# A nanobody against the loops of a putative thioesterase

A lone lysine supplies the only positive charge in a patch of prolines, small hydrophobic residues and scattered acids. This site, made mostly of loops, belongs to our target, a putative thioesterase from Actinomycetes.

Target sequence: MSSYQHAVTDADTAETLGSGDLPVLATPRLINWCERAAFAEAREALQEGQTTVGTTVKVDHVKATPVGSTVTVSCSKPKNDGRRLIFHVSVKDAAGEVVAQGEVHRAVVDRDRFLARFGGAQA

Starting nanobody (VHH): QVQLQESGGGLVQPGGSLRLSCAASGFLDSDYYYYWVRQAPEKGLEWVSTIDLKIDATYYKDSVKGRFTVSRDNAKNTLYLQMNSLKPEDAAQYYCARIGVRFSSSSYRGQGTQVTVSS

In silico complex, binder last:
């Protein structure tokens, strides 16, 4: 299990992101930090030319975090269920209290084949 | 329902000081974060500072660090914002507010107090 620290800034609030009107850590930003952790942890499960794309996020955000505070995202090693990579995530504040927890799912794709299906290939 | 009433605003010269007060109608509750926001004419709300009463931690917007200080007096159920070295860009309506640490609690923002900085 790996950990990733983030300081909550004005740019990370619900008010600033438009997902609410309060100056606390926005749920979409928290989810972004969880996905960044899962993306980084997915690397060990990949072969050359592969990447991952996000598919499902199931996260309960249960505690407000004020601007200036720090949170730590803990992310499990990827669990492969044959269809996807599953990551368990936990977010704690500086006091060690749970801010959020749940899971993030990612699909493994071949980068060039994925881009070709959307017209991104140069050839 | 706890109410918050701001006071202490006024007119000051650049470089001057003011102390704002935020009087709560009940005790200062550590299950809430208390914070100051401000609004200049034709602008949105801007976060200024927050206090976490449970751990006595204070947080400040970068532009006010070193000039503004939040404090509390639990006996008077009052928070203070000491504003030193005031600049024209600090002129705004200042609001005291609180939000529950757990999302099951309601939030409240006071009526505000005006700070004007002019040369």
């Amino acid at each position: 299990m790996s950990s990733y620290q983030h300081a909550v800034t004005d740019a990370d609030t619900a008010e600033t992101l438009g997902s609410g009107d309060l100056p606390v850590l926005a749920t979409p930003r928290l989810i972004n930090w969880c996905e960044r952790a899962a993306f980084a942890e997915a690397r060990e499960a990949l072969q050359e030319g592969q990447t991952t794309v996000g598919t499902t996020v199931k996260v309960d955000h249960v505690k407000a975090t004020p601007v200036g505070s720090t949170v730590t995202v803990s992310c499990s090693k990827p669990k492969n269920d044959g269809r996807r990579l599953i990551f368990h995530v936990s977010v704690k504040d500086a006091a060690g209290e749970v801010v959020a927890q749940g899971e993030v799912h990612r699909a493994v794709v071949d980068r060039d084949r994925f881009l070709a299906r959307f017209g991104g290939a140069q050839a | 329902q706890v109410q918050l009433q701001e006071s202490g605003g006024g007119l000051v010269q650049p470089g001057g000081s003011l102390r704002l007060s935020c009087a709560a109608s009940g005790f200062l509750d550590s299950d809430y974060y208390y914070y100051w926001v401000r609004q200049a004419p034709e602008k949105g709300l801007e976060w200024v500072s927050t206090i976490d009463l449970k751990i006595d931690a204070t947080y400040y917007k970068d532009s006010v660090k070193g000039r503004f200080t939040v404090s509390r007096d639990n006996a008077k159920n009052t928070l203070y914002l000491q504003m030193n070295s005031l600049k024209p860009e600090d002129a705004a309506q200042y609001y005291c507010a609180r939000i529950g640490v757990r999302f099951s609690s309601s939030s409240y923002r006071g009526q505000g107090t005006q700070v004007t900085v002019s040369s």

All structures and binding effects described here come from a prediction model, not from laboratory experiments. Each candidate makes substitutions in the running best nanobody, whose three binding loops are CDR1, CDR2 and CDR3. Numbering is sequential along each chain and follows no antibody scheme.

## Threonine in CDR2 and the stretch along CDR3

What does T50→F do, putting an aromatic ring in place of a small polar CDR2 residue? The starting design has no reliable pose, so the threonine's contacts are unknown. The candidate is predicted to bind worse. It cannot be placed either, leaving the loss unexplained.

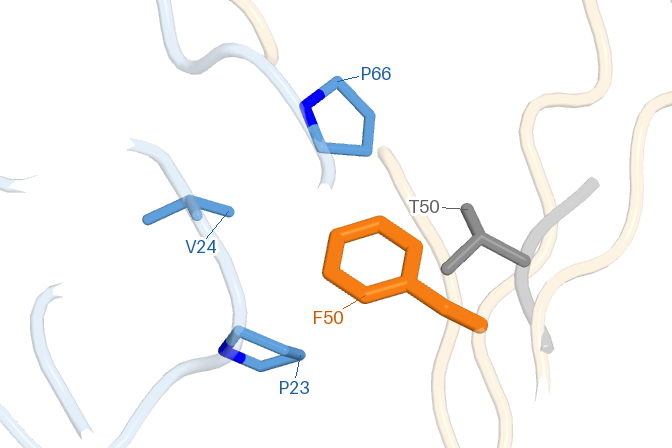
T50→F near target P23, V24 and P66, with the old side chain gray, the new one orange and target residues blue. Throughout, dashed lines are the polar contacts of just the one model drawn; the description keeps to bonds found in a majority of the models.

How about three fairly conservative CDR3 substitutions, I99→L/R102→K/F103→L? Together they are predicted to impair binding, again with no dependable pose to show why.

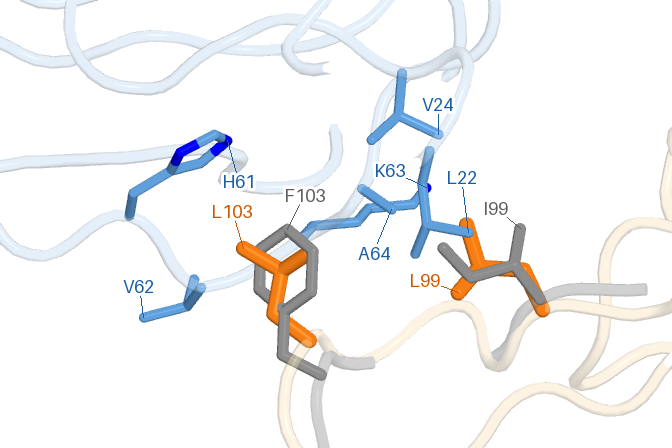
F103→L and I99→L with target L22, V24 and H61 to A64.

Does F103→L, trading a ring for a branched chain, behave differently alone? It too is predicted to bind worse. Its contacts are unknown, but it may account for some of the previous loss.

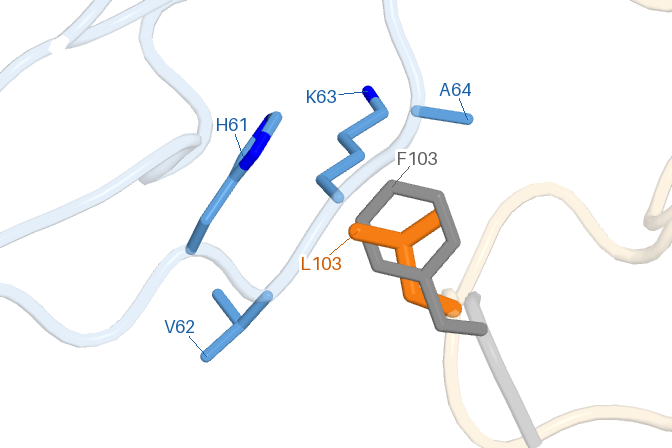
F103→L beside target H61 to A64.

What if I99→V trims one carbon from CDR3? This is predicted to improve binding, and the candidate becomes the running best. A credible pose appears, with V99 against target P23 and V24. A compact hydrophobic side chain plausibly suits that nonpolar loop, though there is no earlier pose to compare.

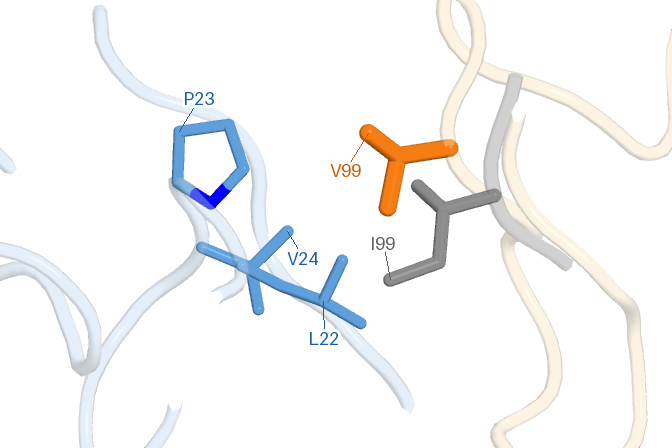
I99→V with target L22, P23 and V24.

## The aromatic residues and their neighbors

What happens when three aromatics change in Y35→W/Y59→L/F103→T? In CDR1, Y35 hydrogen-bonds to the backbone of target P23 and V67 and leans on P23 and P66. In CDR2, Y59 covers target G68 and S69, while CDR3's F103 lies along target H61 to A64. The candidate is predicted to bind worse. Its pose becomes uncertain, and no single substitution can be blamed.

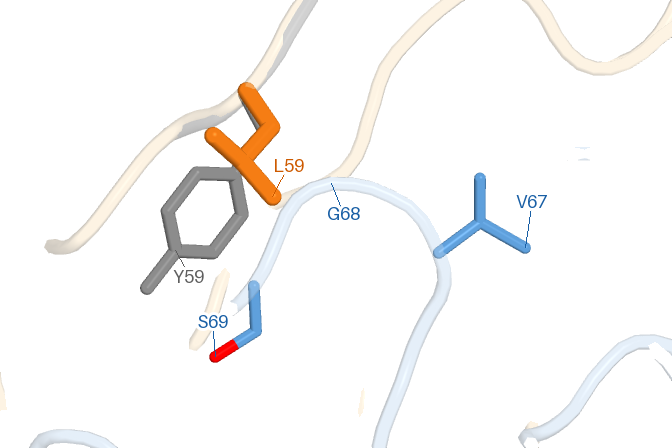
Y59→L, laid onto the earlier pose, with target V67, G68 and S69.

How does Y33→F/I55→D/F103→I fare? Besides replacing F103, it alters CDR1's Y33, which hydrogen-bonds to the backbone of target A64 and rests on A64 to P66, and CDR2's I55, which only grazes target A95. Binding is predicted to be far worse, with no settled pose. The lost hydroxyl, added charge and missing ring could each contribute.

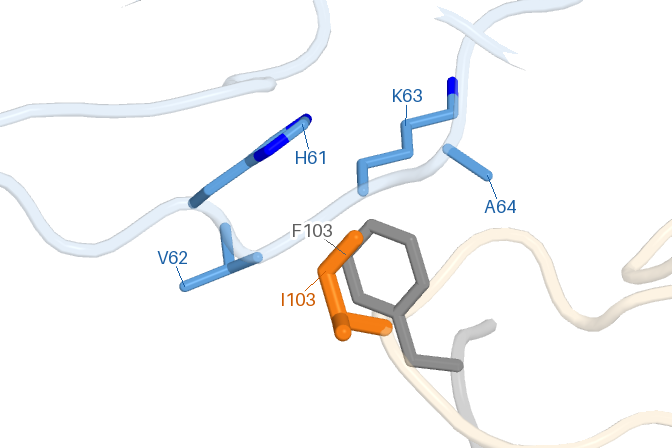
F103→I next to target H61 to A64.

What does F103→G do alone, removing the side chain that lies along target H61 to A64? It is predicted to impair binding severely. The nanobody can no longer be placed reliably, suggesting that this version depends on the ring's packing or is unsettled by glycine's flexibility.

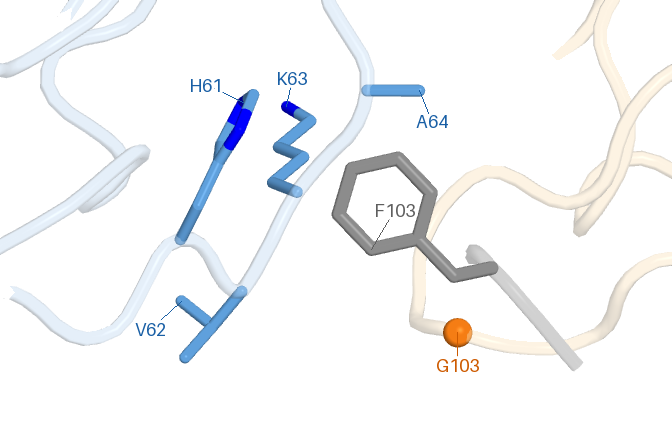
F103→G with target H61 to A64.

Would the more polar set Y35→R/Y59→H/F103→Y suit the site? The original rings meet the target's prolines, its G68 and S69, and its H61 to A64 stretch, respectively. This candidate is predicted to bind far worse and has no trustworthy pose. Arginine may be a poor partner for prolines, but its effect is not isolated here.

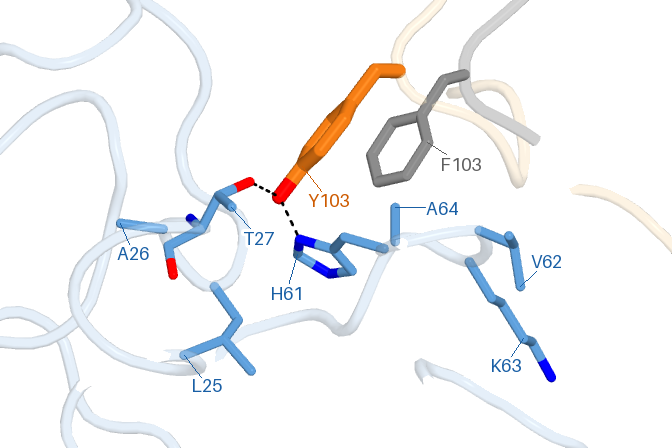
F103→Y among target L25 to T27 and H61 to A64.

What comes of T50→V/F103→G/S105→L? The binder's T50 touches target P66 and hydrogen-bonds to the backbone of V67. F103 still lines target H61 to A64, and CDR3's S105 has no lasting contact. The combination is predicted to bind far better and becomes the running best.

V50 stays against target P66, while neither G103 nor L105 touches the target steadily. Elsewhere, framework W47 gains a hydrogen bond to target D10 and packing against P23, and CDR2's K54 gains a salt bridge to target E97. Binder Y33 loses target T65, and Y35 gives up target P66 and its bond to V67. The nanobody seems to settle slightly differently. Since F103→G alone is harmful, the gain apparently needs one or both of its companions.

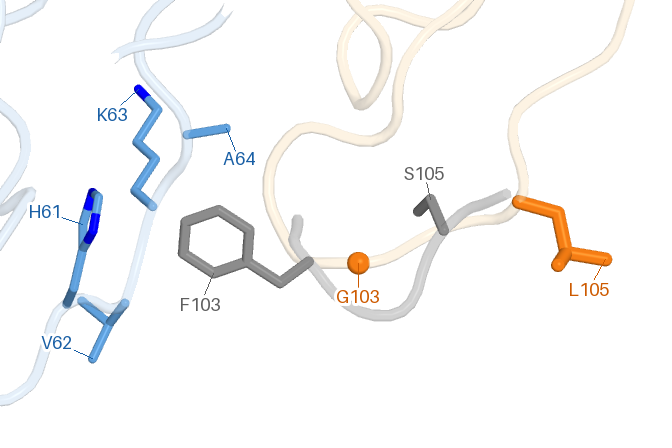
F103→G and S105→L with target H61 to A64.

## Around the target's lysine and alanine pair

What follows from moving bulk between loops with Y33→V/V101→Y/R102→W? Y33 holds target A64 and P66. In CDR3, V101 touches target K63 and shares a backbone hydrogen bond with A64. R102 forms a salt bridge with target E97 and also lies against K63, despite their like charges. The substitutions are predicted to impair binding greatly, leaving no clear pose. Any relief from repulsion is probably outweighed by lost polar contacts or crowding.

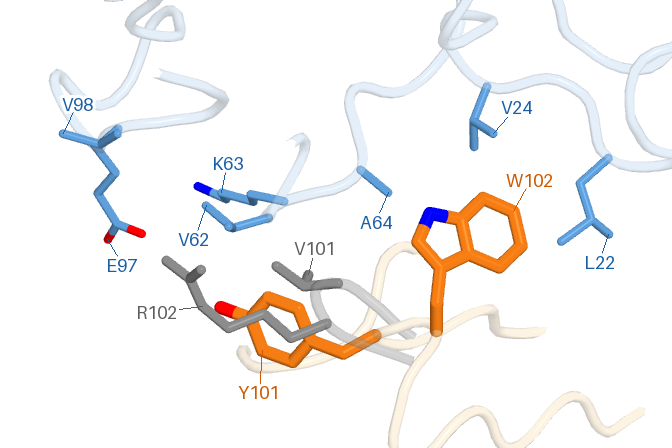
R102→W and V101→Y, laid onto the earlier pose, with target L22, V24, V62 to A64, E97 and V98.

And D29→S/I55→G/G103→L? Neither D29 in CDR1 nor G103 has a steady partner, while I55 now sits against target A94 and A95. Predicted binding is far worse, and the pose is unreliable. I55→G is the natural suspect, since it alone removes an interface side chain.

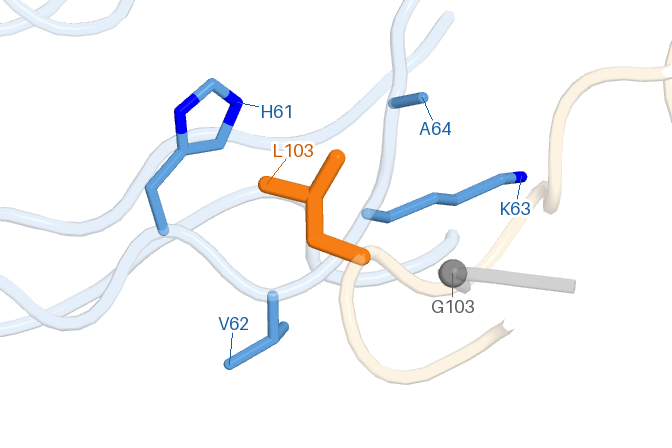
G103→L beside target H61 to A64.

What does I55→G do by itself, at the same pair of target alanines? It also is predicted to bind far worse, with no firm pose, so it could explain the preceding loss. Glycine likely leaves the alanine methyl groups uncovered and may loosen CDR2.

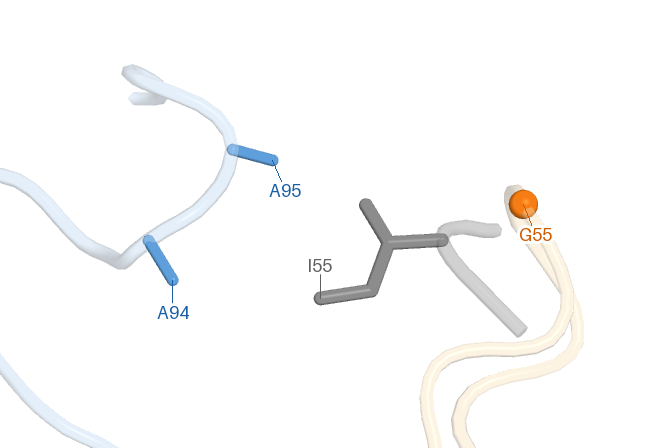
I55→G with target A94 and A95.

## Branched side chains on nonpolar patches

What happens when V99→I restores the original residue, now that valine touches only target L22? The reversal is predicted to improve binding and joins the running best. I99 reaches both L22 and P23 on the target. The extra carbon, unfavorable in the starting design, seems to fill useful space in the adjusted interface, so the preferred size depends on the rest of the binder.

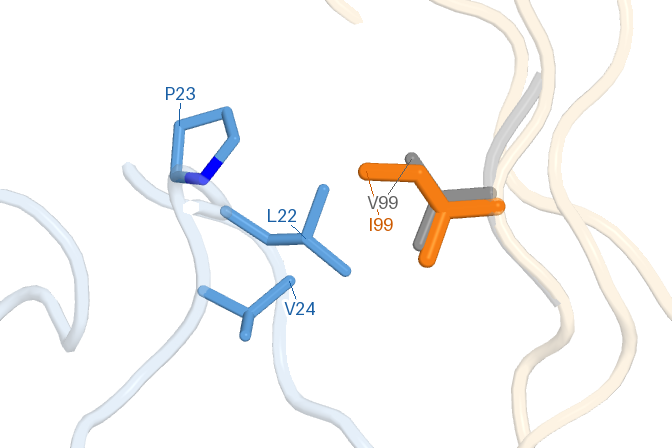
V99→I with target L22, P23 and V24.

How does I55→F fare, offering a ring where isoleucine meets target A94 and A95? It is predicted to impair binding sharply. F55 contacts target A95 and E97 but misses A94, while binder Y59 picks up target P66 and loses its hydrogen bond to S69. With glycine also disfavored, the position appears to need isoleucine's intermediate size or branched shape.

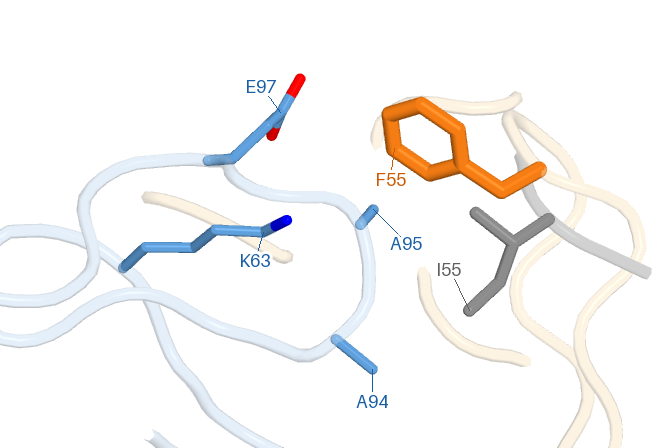
I55→F with target K63, A94, A95 and E97.

## Tyrosines along the target's loops and strand

Can Y35→R stand in for a tyrosine that rests on target P23 and hydrogen-bonds to its backbone? The candidate is predicted to bind far worse and cannot be placed with confidence. Arginine can donate hydrogen bonds, but its flexible, charged chain probably cannot replace a ring against proline.

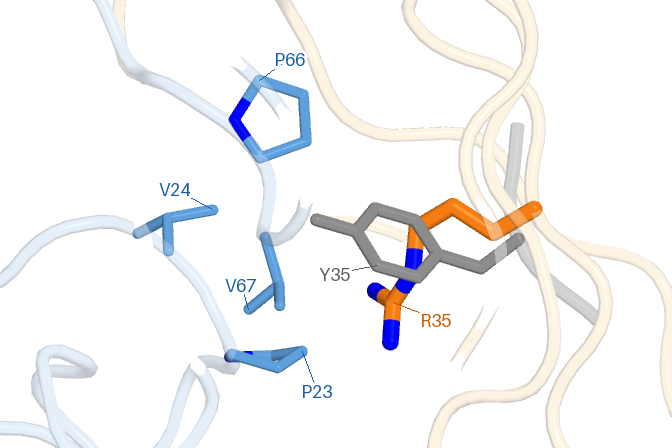
Y35→R with target P23, V24, P66 and V67.

What does Y59→A change, given that the tyrosine covers target G68 and S69 and hydrogen-bonds to the serine? Binding is predicted to be worse, though the pose survives. A59 touches only target G68, and binder I55 loses target A94. A methyl group seems too short to span this piece of strand.

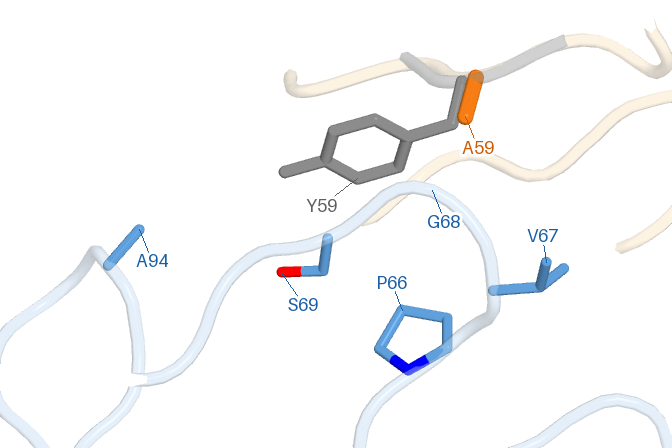
Y59→A with target P66 to S69 and A94.

What about Y33→V alone, replacing a tyrosine that lies on target A64 and P66 and bonds to the A64 backbone? It is predicted to impair binding heavily, and no reliable pose remains. Valine has neither ring nor hydroxyl, which likely explains this loss and could account for the earlier one involving Y33→V.

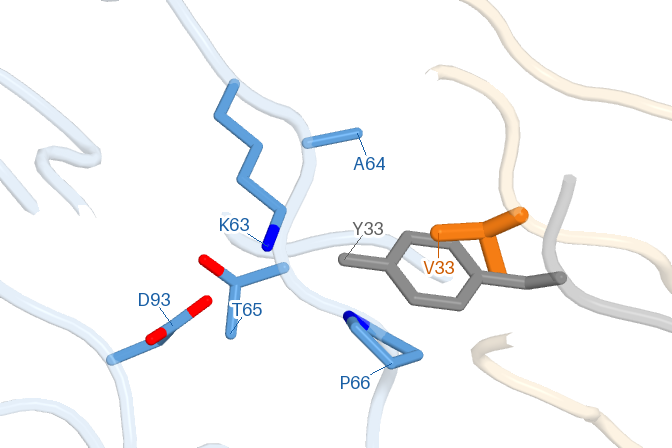
Y33→V with target K63 to P66 and D93.

## The whole interface

The best design overall carries T50→V/F103→G/S105→L, with position 99 back at isoleucine. It has a confidently modelled interface and is predicted to bind far better than the start.

Final sequence: QVQLQESGGGLVQPGGSLRLSCAASGFLDSDYYYYWVRQAPEKGLEWVSVIDLKIDATYYKDSVKGRFTVSRDNAKNTLYLQMNSLKPEDAAQYYCARIGVRGSLSSYRGQGTQVTVSS

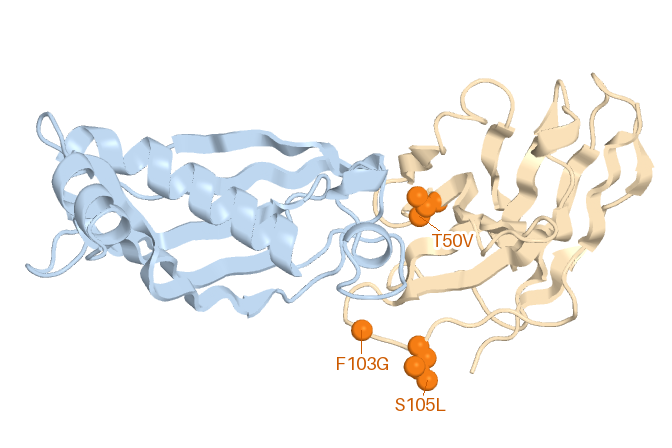
The final complex, with the target pale blue, the binder pale orange and side chains that differ from the start as orange spheres.

The predictions favor tyrosines at binder positions 33, 35 and 59, each combining packing with a hydrogen bond, to target A64, P23 and S69 respectively. They also favor branched hydrophobic residues: I55 on target A94 and A95 and, in this setting, I99 on target L22 and P23. V50, on target P66, is supported only as part of a set with G103 and L105.

Polar contacts complete the modelled interface, though none of these is tested alone. Binder K54 and R102 pair with target E97, framework W47 and K61 engage target D10, and V101 bonds backbone to backbone with target A64. The target's K63 serves as a packing surface for binder V101 and R102.

The predictions argue against shrinking Y33 or Y59, putting arginine at 35, or making position 55 either glycine or a bulky ring. At 99 and 103, they favor judging each substitution afresh whenever the rest of the binder changes.